# A minibinder against Vibrio cholerae BamE

The binder covers a patch of strands and neighbouring loops on BamE, an outer membrane protein assembly factor from Vibrio cholerae serotype O1. It has 81 residues and meets this surface mainly through its second and third helices.

Target sequence: CSLLERLVYRIDINQGNYVDQQSVDQLKFGMSKDQVRFVLGSPMLVENGYPDTWYYIYHHTQGHNDPVQKNLIVKFNDGGKLVNVAGDFPAGDSFFEGVN

Starting binder: HDEDDDESEEAIMRRMKRSSLHRSFARNVARAAKKNPNFSEAQLERNARFFIFSFKDIKNKEKYVRVFLRILRAIVKKVRQ

In silico complex, binder last:
Amino acid sequence: CSLLERLVYRIDINQGNYVDQQSVDQLKFGMSKDQVRFVLGSPMLVENGYPDTWYYIYHHTQGHNDPVQKNLIVKFNDGGKLVNVAGDFPAGDSFFEGVN
Amino acid sequence: HDEDDDESEEAIMRRMKRSSLHRSFARNVARAAKKNPNFSEAQLERNARFFIFSFKDIKNKEKYVRVFLRILRAIVKKVRQ
């Protein structure tokens, strides 16, 4: 292994600004896909045939600890409006207050 | 076609128990009801309808909404006691 490769494996990696609970707390029922992308960024996975279900993966390794992987699923209705937040991140306390 | 014969209330409830999406929605409702006394029945019904109607594979969506709302109302009552 090269020195650079070994250094990469030793760095505590919080994989960019994928998803955290602070970002999830900003989500509101009825947000558009563009609004959700502004808050969370582009989804990491969208299954073919299911454009209205977006997957985000949080992956964190801190020093000697085992990796922590959590996922976030957001679901939209046919009108492209956010109707659910699922996975390892609960919706924020104000999630249902954002409906127009 | 026998759309009314496809899904008994028990089958609907079994699907809801096995679905992480339905459990997560119920969790979100429980948290909102506990923290916000102004979270109303009208908001609950509207939001649950939009959620259920987002599923393309549910044939009798009105029946699903009725069953789901009964569960959600019980949850709201419990967390507000």

All structures and binding outcomes here are computed, and none is measured. Each step makes one or more replacements in the parent, meaning the best design so far.

## The faces of helices 2 and 3

Problem 1. Does V29N+K56Y improve predicted binding?

Solution. No, it makes it far worse. In the parent, binder V29 rests against target F96, while binder K56 only grazes target D78. The variant cannot be placed reliably on the target. A polar amide may suit the aromatic ring poorly, but neither replacement is tested alone.

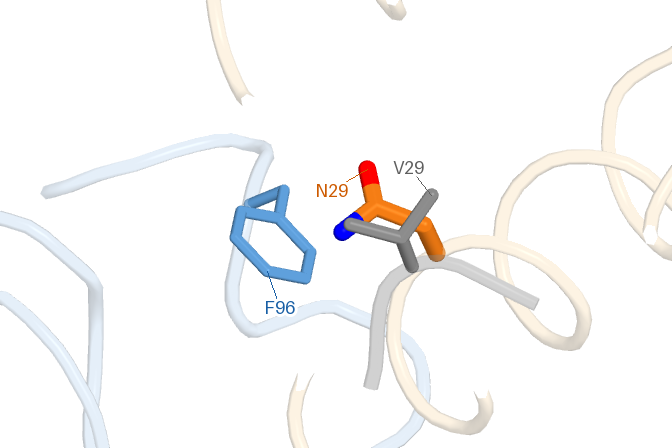
V29N beside target F96, with the old side chain gray, the new one orange and target residues blue. Here and below, any dashes link polar atoms that lie close in one sampled model; a bond that most other predictions lack is treated as absent in the text.

Problem 2. Does S54T cost anything in predicted binding?

Solution. Yes, a great deal. Binder S54, on helix 3, lies against target N77 and makes a backbone hydrogen bond with target K75. With threonine, no dependable complex emerges, perhaps because its extra methyl group lacks room.

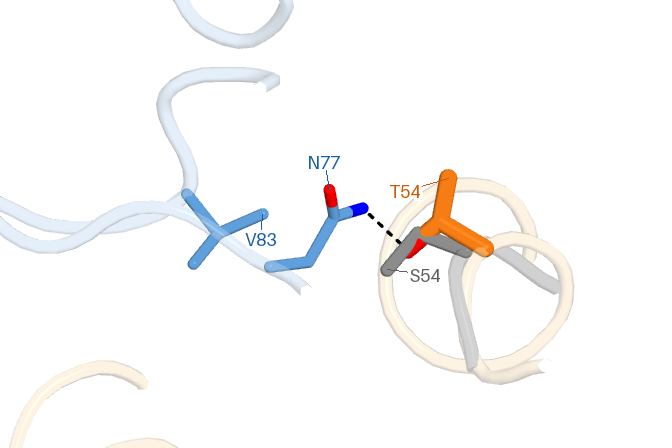
S54T near target N77 and V83, with the old binder laid onto the new pose.

Problem 3. Does N47W raise, lower or preserve modelled binding?

Solution. It roughly preserves it, and the parent stays. Like asparagine, tryptophan on helix 3 meets target F29 and F96. Binder R31 gains a hydrogen bond to the target A91 backbone, but binder N28 and F39 lose touch with target F96, so the changes may cancel.

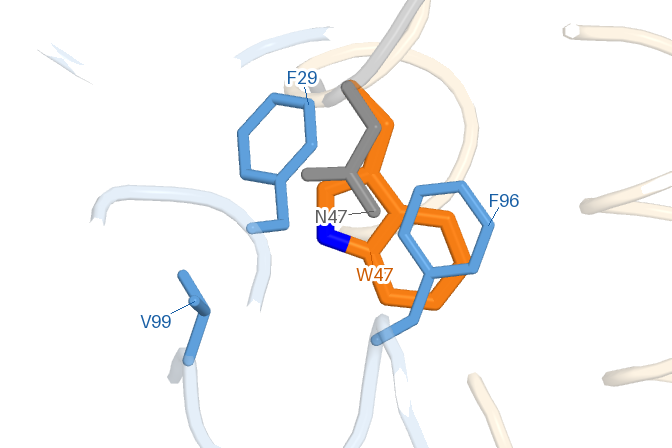
N47W with target F29, F96 and V99.

Problem 4. Is R27T+N47V predicted to outperform the parent?

Solution. Yes, and it becomes the new parent. Binder V47 reaches target V99 as well as F29 and F96, a nonpolar patch that plausibly suits valine. Binder R31, Q43 and R46 gain hydrogen bonds to the target backbone at A91, V99 and N100, respectively. Binder T27, however, gives up arginine's contacts with target G87 and P90. This step alone cannot divide the credit.

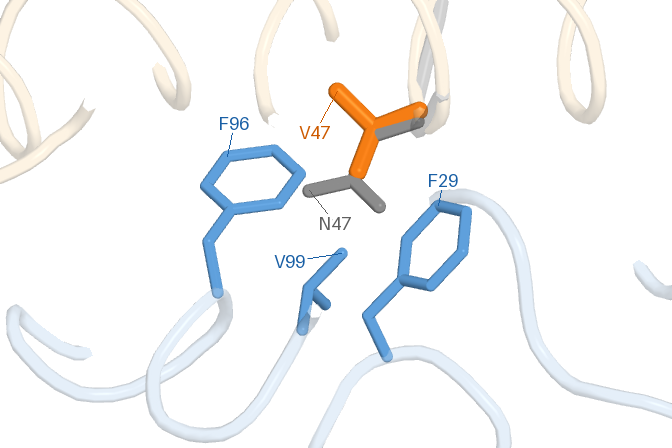
N47V with target F29, F96 and V99.

Problem 5. How does computed binding shift, if at all, with V47N?

Solution. It shifts sharply downward, so valine stays. Asparagine fails to reach target V99, and the hydrogen bonds just gained disappear. This reversal isolates position 47: valine matters in this parent, possibly by seating helix 3 so that nearby side chains can reach the target backbone.

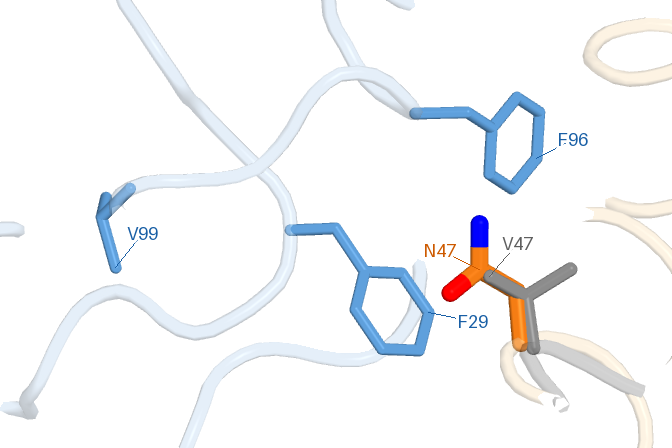
V47N with target F29, F96 and V99.

## Helix 4 and the length of helix 2

Problem 6. Does K77R improve predicted binding?

Solution. No, it is roughly neutral and is not kept. At this helix 4 position, neither side chain makes lasting contact with the target, and both carry a positive charge. Some contacts rearrange elsewhere, with little net effect.

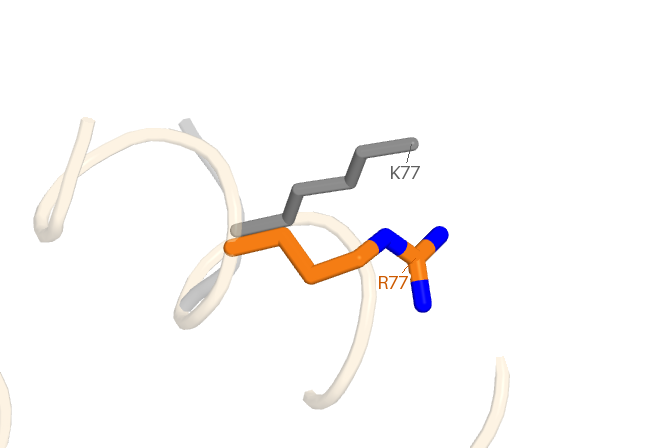
K77R on the binder, with no target residue close enough to be drawn.

Problem 7. Does S20I cost anything in modelled binding?

Solution. No, it gains, and I20 joins the parent. Serine at this helix 2 position has no settled partner, whereas isoleucine brushes target I73, A86 and G87. Extra nonpolar cover may help, although such light contact explains the gain only partly. The salt bridge from binder K35 to target D93 is lost.

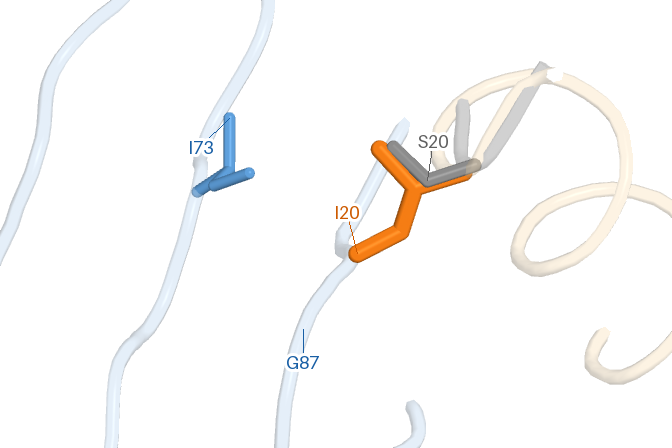
S20I with target I73 and G87.

Problem 8. Does T27R raise, lower or preserve predicted binding?

Solution. It raises it slightly, and R27 is carried forward. The long arginine reaches where threonine does not, hydrogen bonding to the backbone of target G87 and leaning on target P90. Binder L21 also regains contact with target K75. This suggests that the gain in step 4 comes from valine.

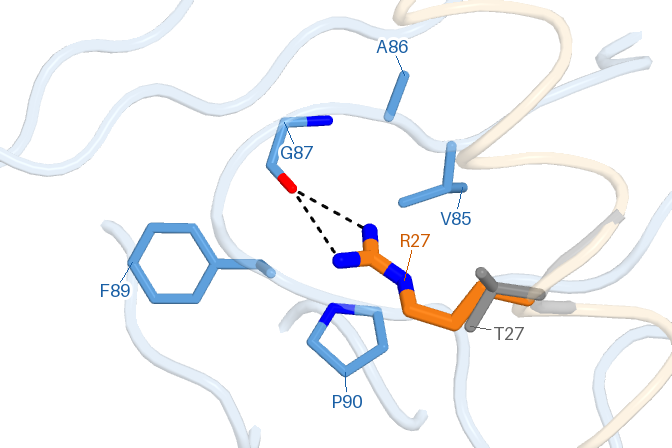
T27R with target V85, A86, G87, F89 and P90.

## Along the target's C-terminal loop

Problem 9. Is R31K+Q43F expected to outperform the parent?

Solution. No, it underperforms. Binder K31 keeps arginine's hydrogen bond to target A91 and salt bridge with target D93, but loses target P90. Binder F43 lies against target F96 and V99, yet cannot make glutamine's hydrogen bond to the V99 backbone. Either loss could contribute, and the added aromatic contact apparently does not compensate.

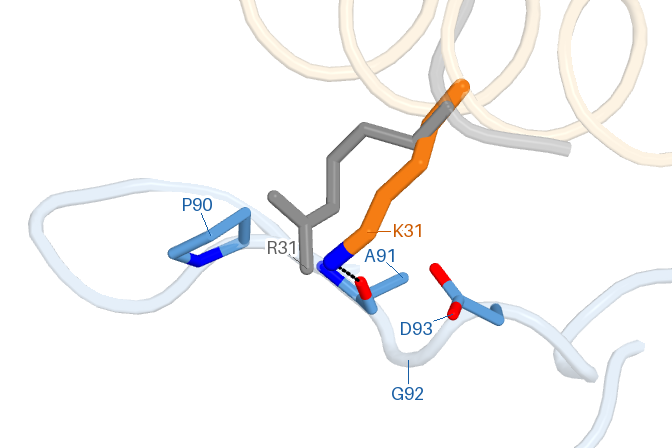
R31K with target P90, A91, G92 and D93.

Problem 10. How does modelled binding shift, if at all, with R46I?

Solution. It hardly shifts, and the parent keeps R46. Both side chains sit against target V99 and N100, which suggests that this position contributes through packing and has little need of a charge.

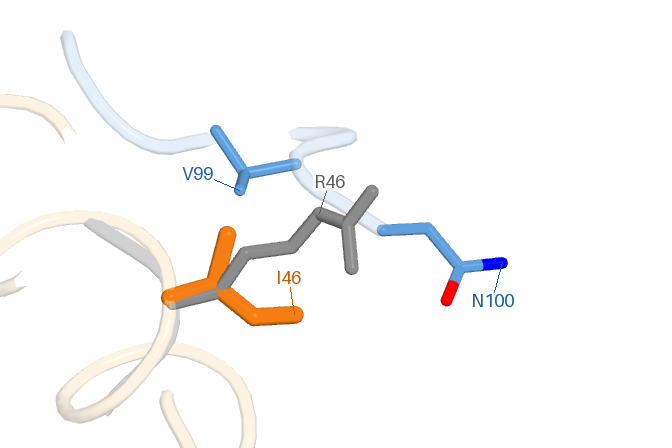
R46I with target V99 and N100.

## The target's strands and adjoining loops

Problem 11. Does F55Q improve computed binding?

Solution. No, it makes it worse. F55, in a binder loop, rests on target K75, while glutamine finds no stable partner. Binder L21 loses its contact with that lysine too. The ring probably covers the lysine's hydrocarbon stem better than a flexible polar side chain can.

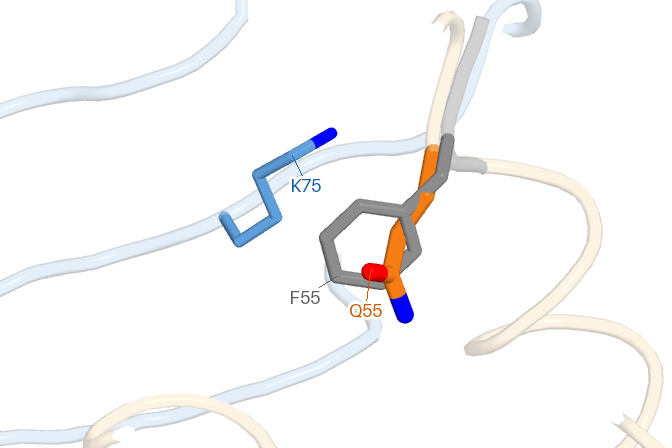
F55Q beside target K75.

Problem 12. Does N28W+F51L cost anything in predicted binding?

Solution. Yes, the loss is large, and the variant has no reliable placement. In the parent, binder N28 hydrogen bonds to target N84 and the backbone of V85 and A91, while binder F51 lies against target N84. Bulky tryptophan is unlikely to reproduce that network, but the loss of the phenylalanine may share the blame.

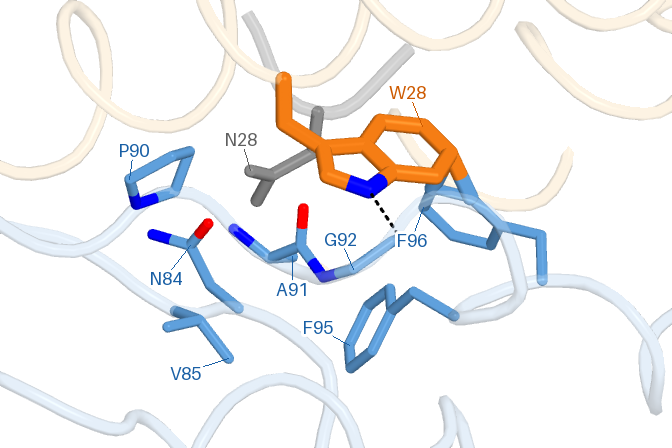
N28W with target N84, V85, P90, A91 and F96 among the residues drawn.

Problem 13. Does R27Y+A32R raise, lower or preserve modelled binding?

Solution. It roughly preserves it, and neither replacement is kept. Binder Y27 retains target P90 but loses the hydrogen bond to target G87, while binder R32 touches target F96 as alanine does. Binder N28 loses its bond to target N84. New hydrogen bonds from binder S19 and I20 to target E5 may offset these losses.

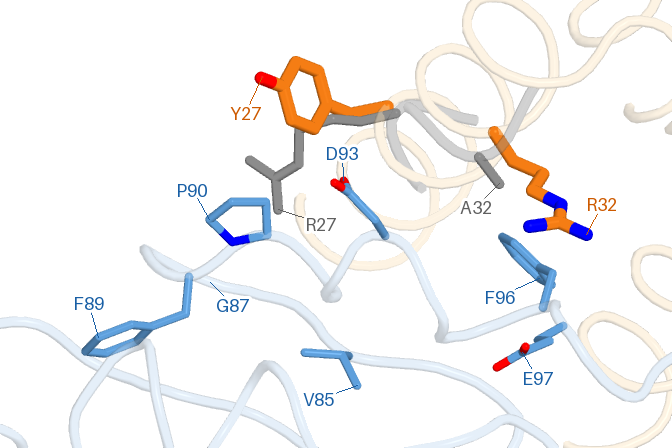
R27Y+A32R with target residues including G87, P90, D93 and F96.

Problem 14. Is L21E+V47I predicted to outperform the parent?

Solution. No, the two are on par, so the parent stands. Binder E21 trades leucine's packing against target K75 for a salt bridge and keeps the backbone hydrogen bond with target N84. Binder I47 meets target F29, F96 and V99, just as valine does.

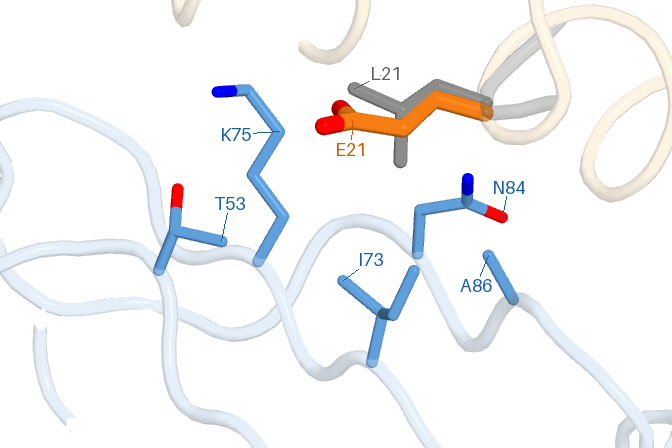
L21E with target T53, I73, K75, N84 and A86.

Problem 15. How does predicted binding shift, if at all, with L21E alone?

Solution. It stays about level, and L21 remains. The salt bridge with target K75 forms again, and binder S54 again loses its backbone hydrogen bond with that lysine. Pairing charges here seems to exchange one interaction for another. Comparison with step 14 implies that V47I is also near neutral.

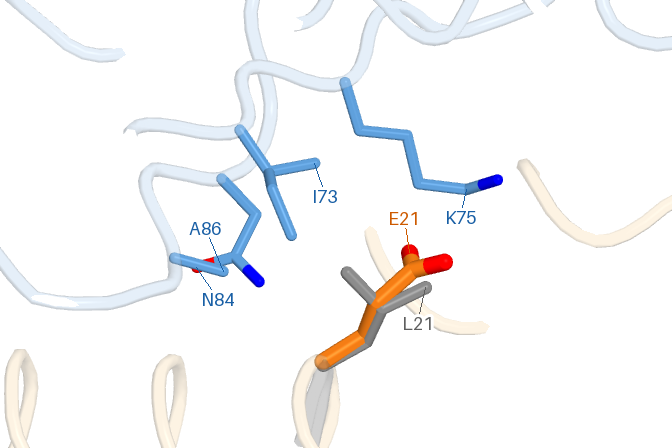
L21E with target I73, K75, N84 and A86.

Problem 16. Does S40T+V47S improve modelled binding?

Solution. No, it is roughly neutral and is not adopted. Binder position 40 has no lasting target contact either way. Binder S47 keeps target F29 and F96 but loses V99, and binder Q43 moves its hydrogen bond from the backbone of target V99 to that of F96. Since asparagine also loses V99 and fares far worse, nonpolar contact cannot be the whole explanation at position 47. Shape may matter, but the contacts leave this unsettled.

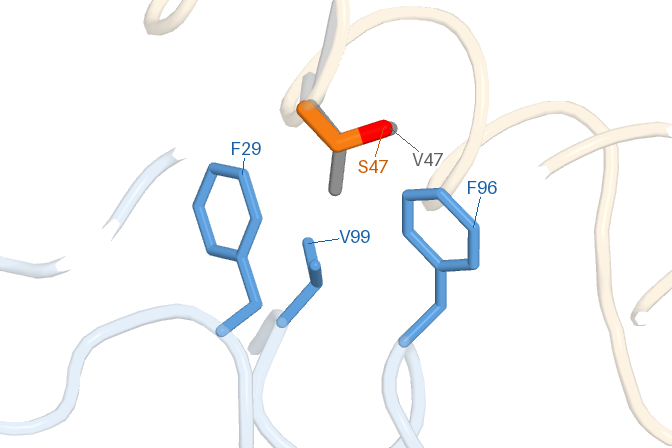
V47S with target F29, F96 and V99.

## The whole interface

The best design is the parent established in step 8. It carries S20I+N47V, with R27 restored, and is predicted to bind far better than the start, through a confidently modelled interface.

Final binder: HDEDDDESEEAIMRRMKRSILHRSFARNVARAAKKNPNFSEAQLERVARFFIFSFKDIKNKEKYVRVFLRILRAIVKKVRQ

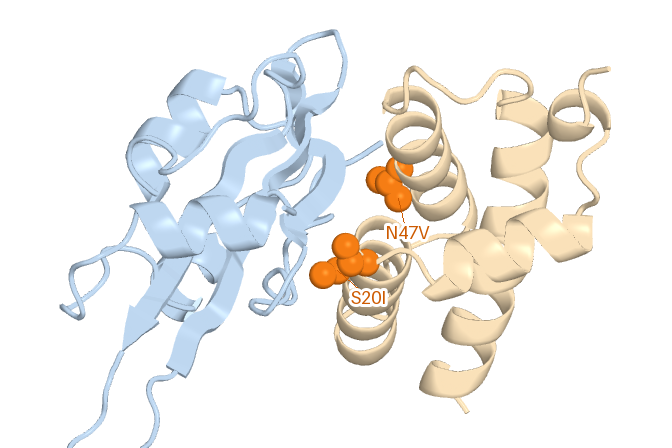
The final complex, with the target pale blue, the binder pale orange and side chains that differ from the start as orange spheres.

The predictions favor a binder that surrounds target F29, F96 and V99 with mostly nonpolar side chains, here binder F25, V29, A32, F39, V47 and F50. Valine is the best-supported choice at 47, with isoleucine and serine tolerated in paired replacements. On helix 2, the favored design has isoleucine at 20, arginine at 27 for a slight gain, and N28 and R31 hydrogen bonding to the target's backbone, as Q43 does from helix 3. Beside target K75, the predictions prefer a small serine at binder 54 and an aromatic ring at 55.

They argue against threonine at binder 54, glutamine at 55 and asparagine at 47, where tryptophan does no better. V29N+K56Y, N28W+F51L and R31K+Q43F are disfavored as pairs. Changing the charge at binder 21 or 46, or swapping lysine for arginine at binder 77, brings no predicted benefit.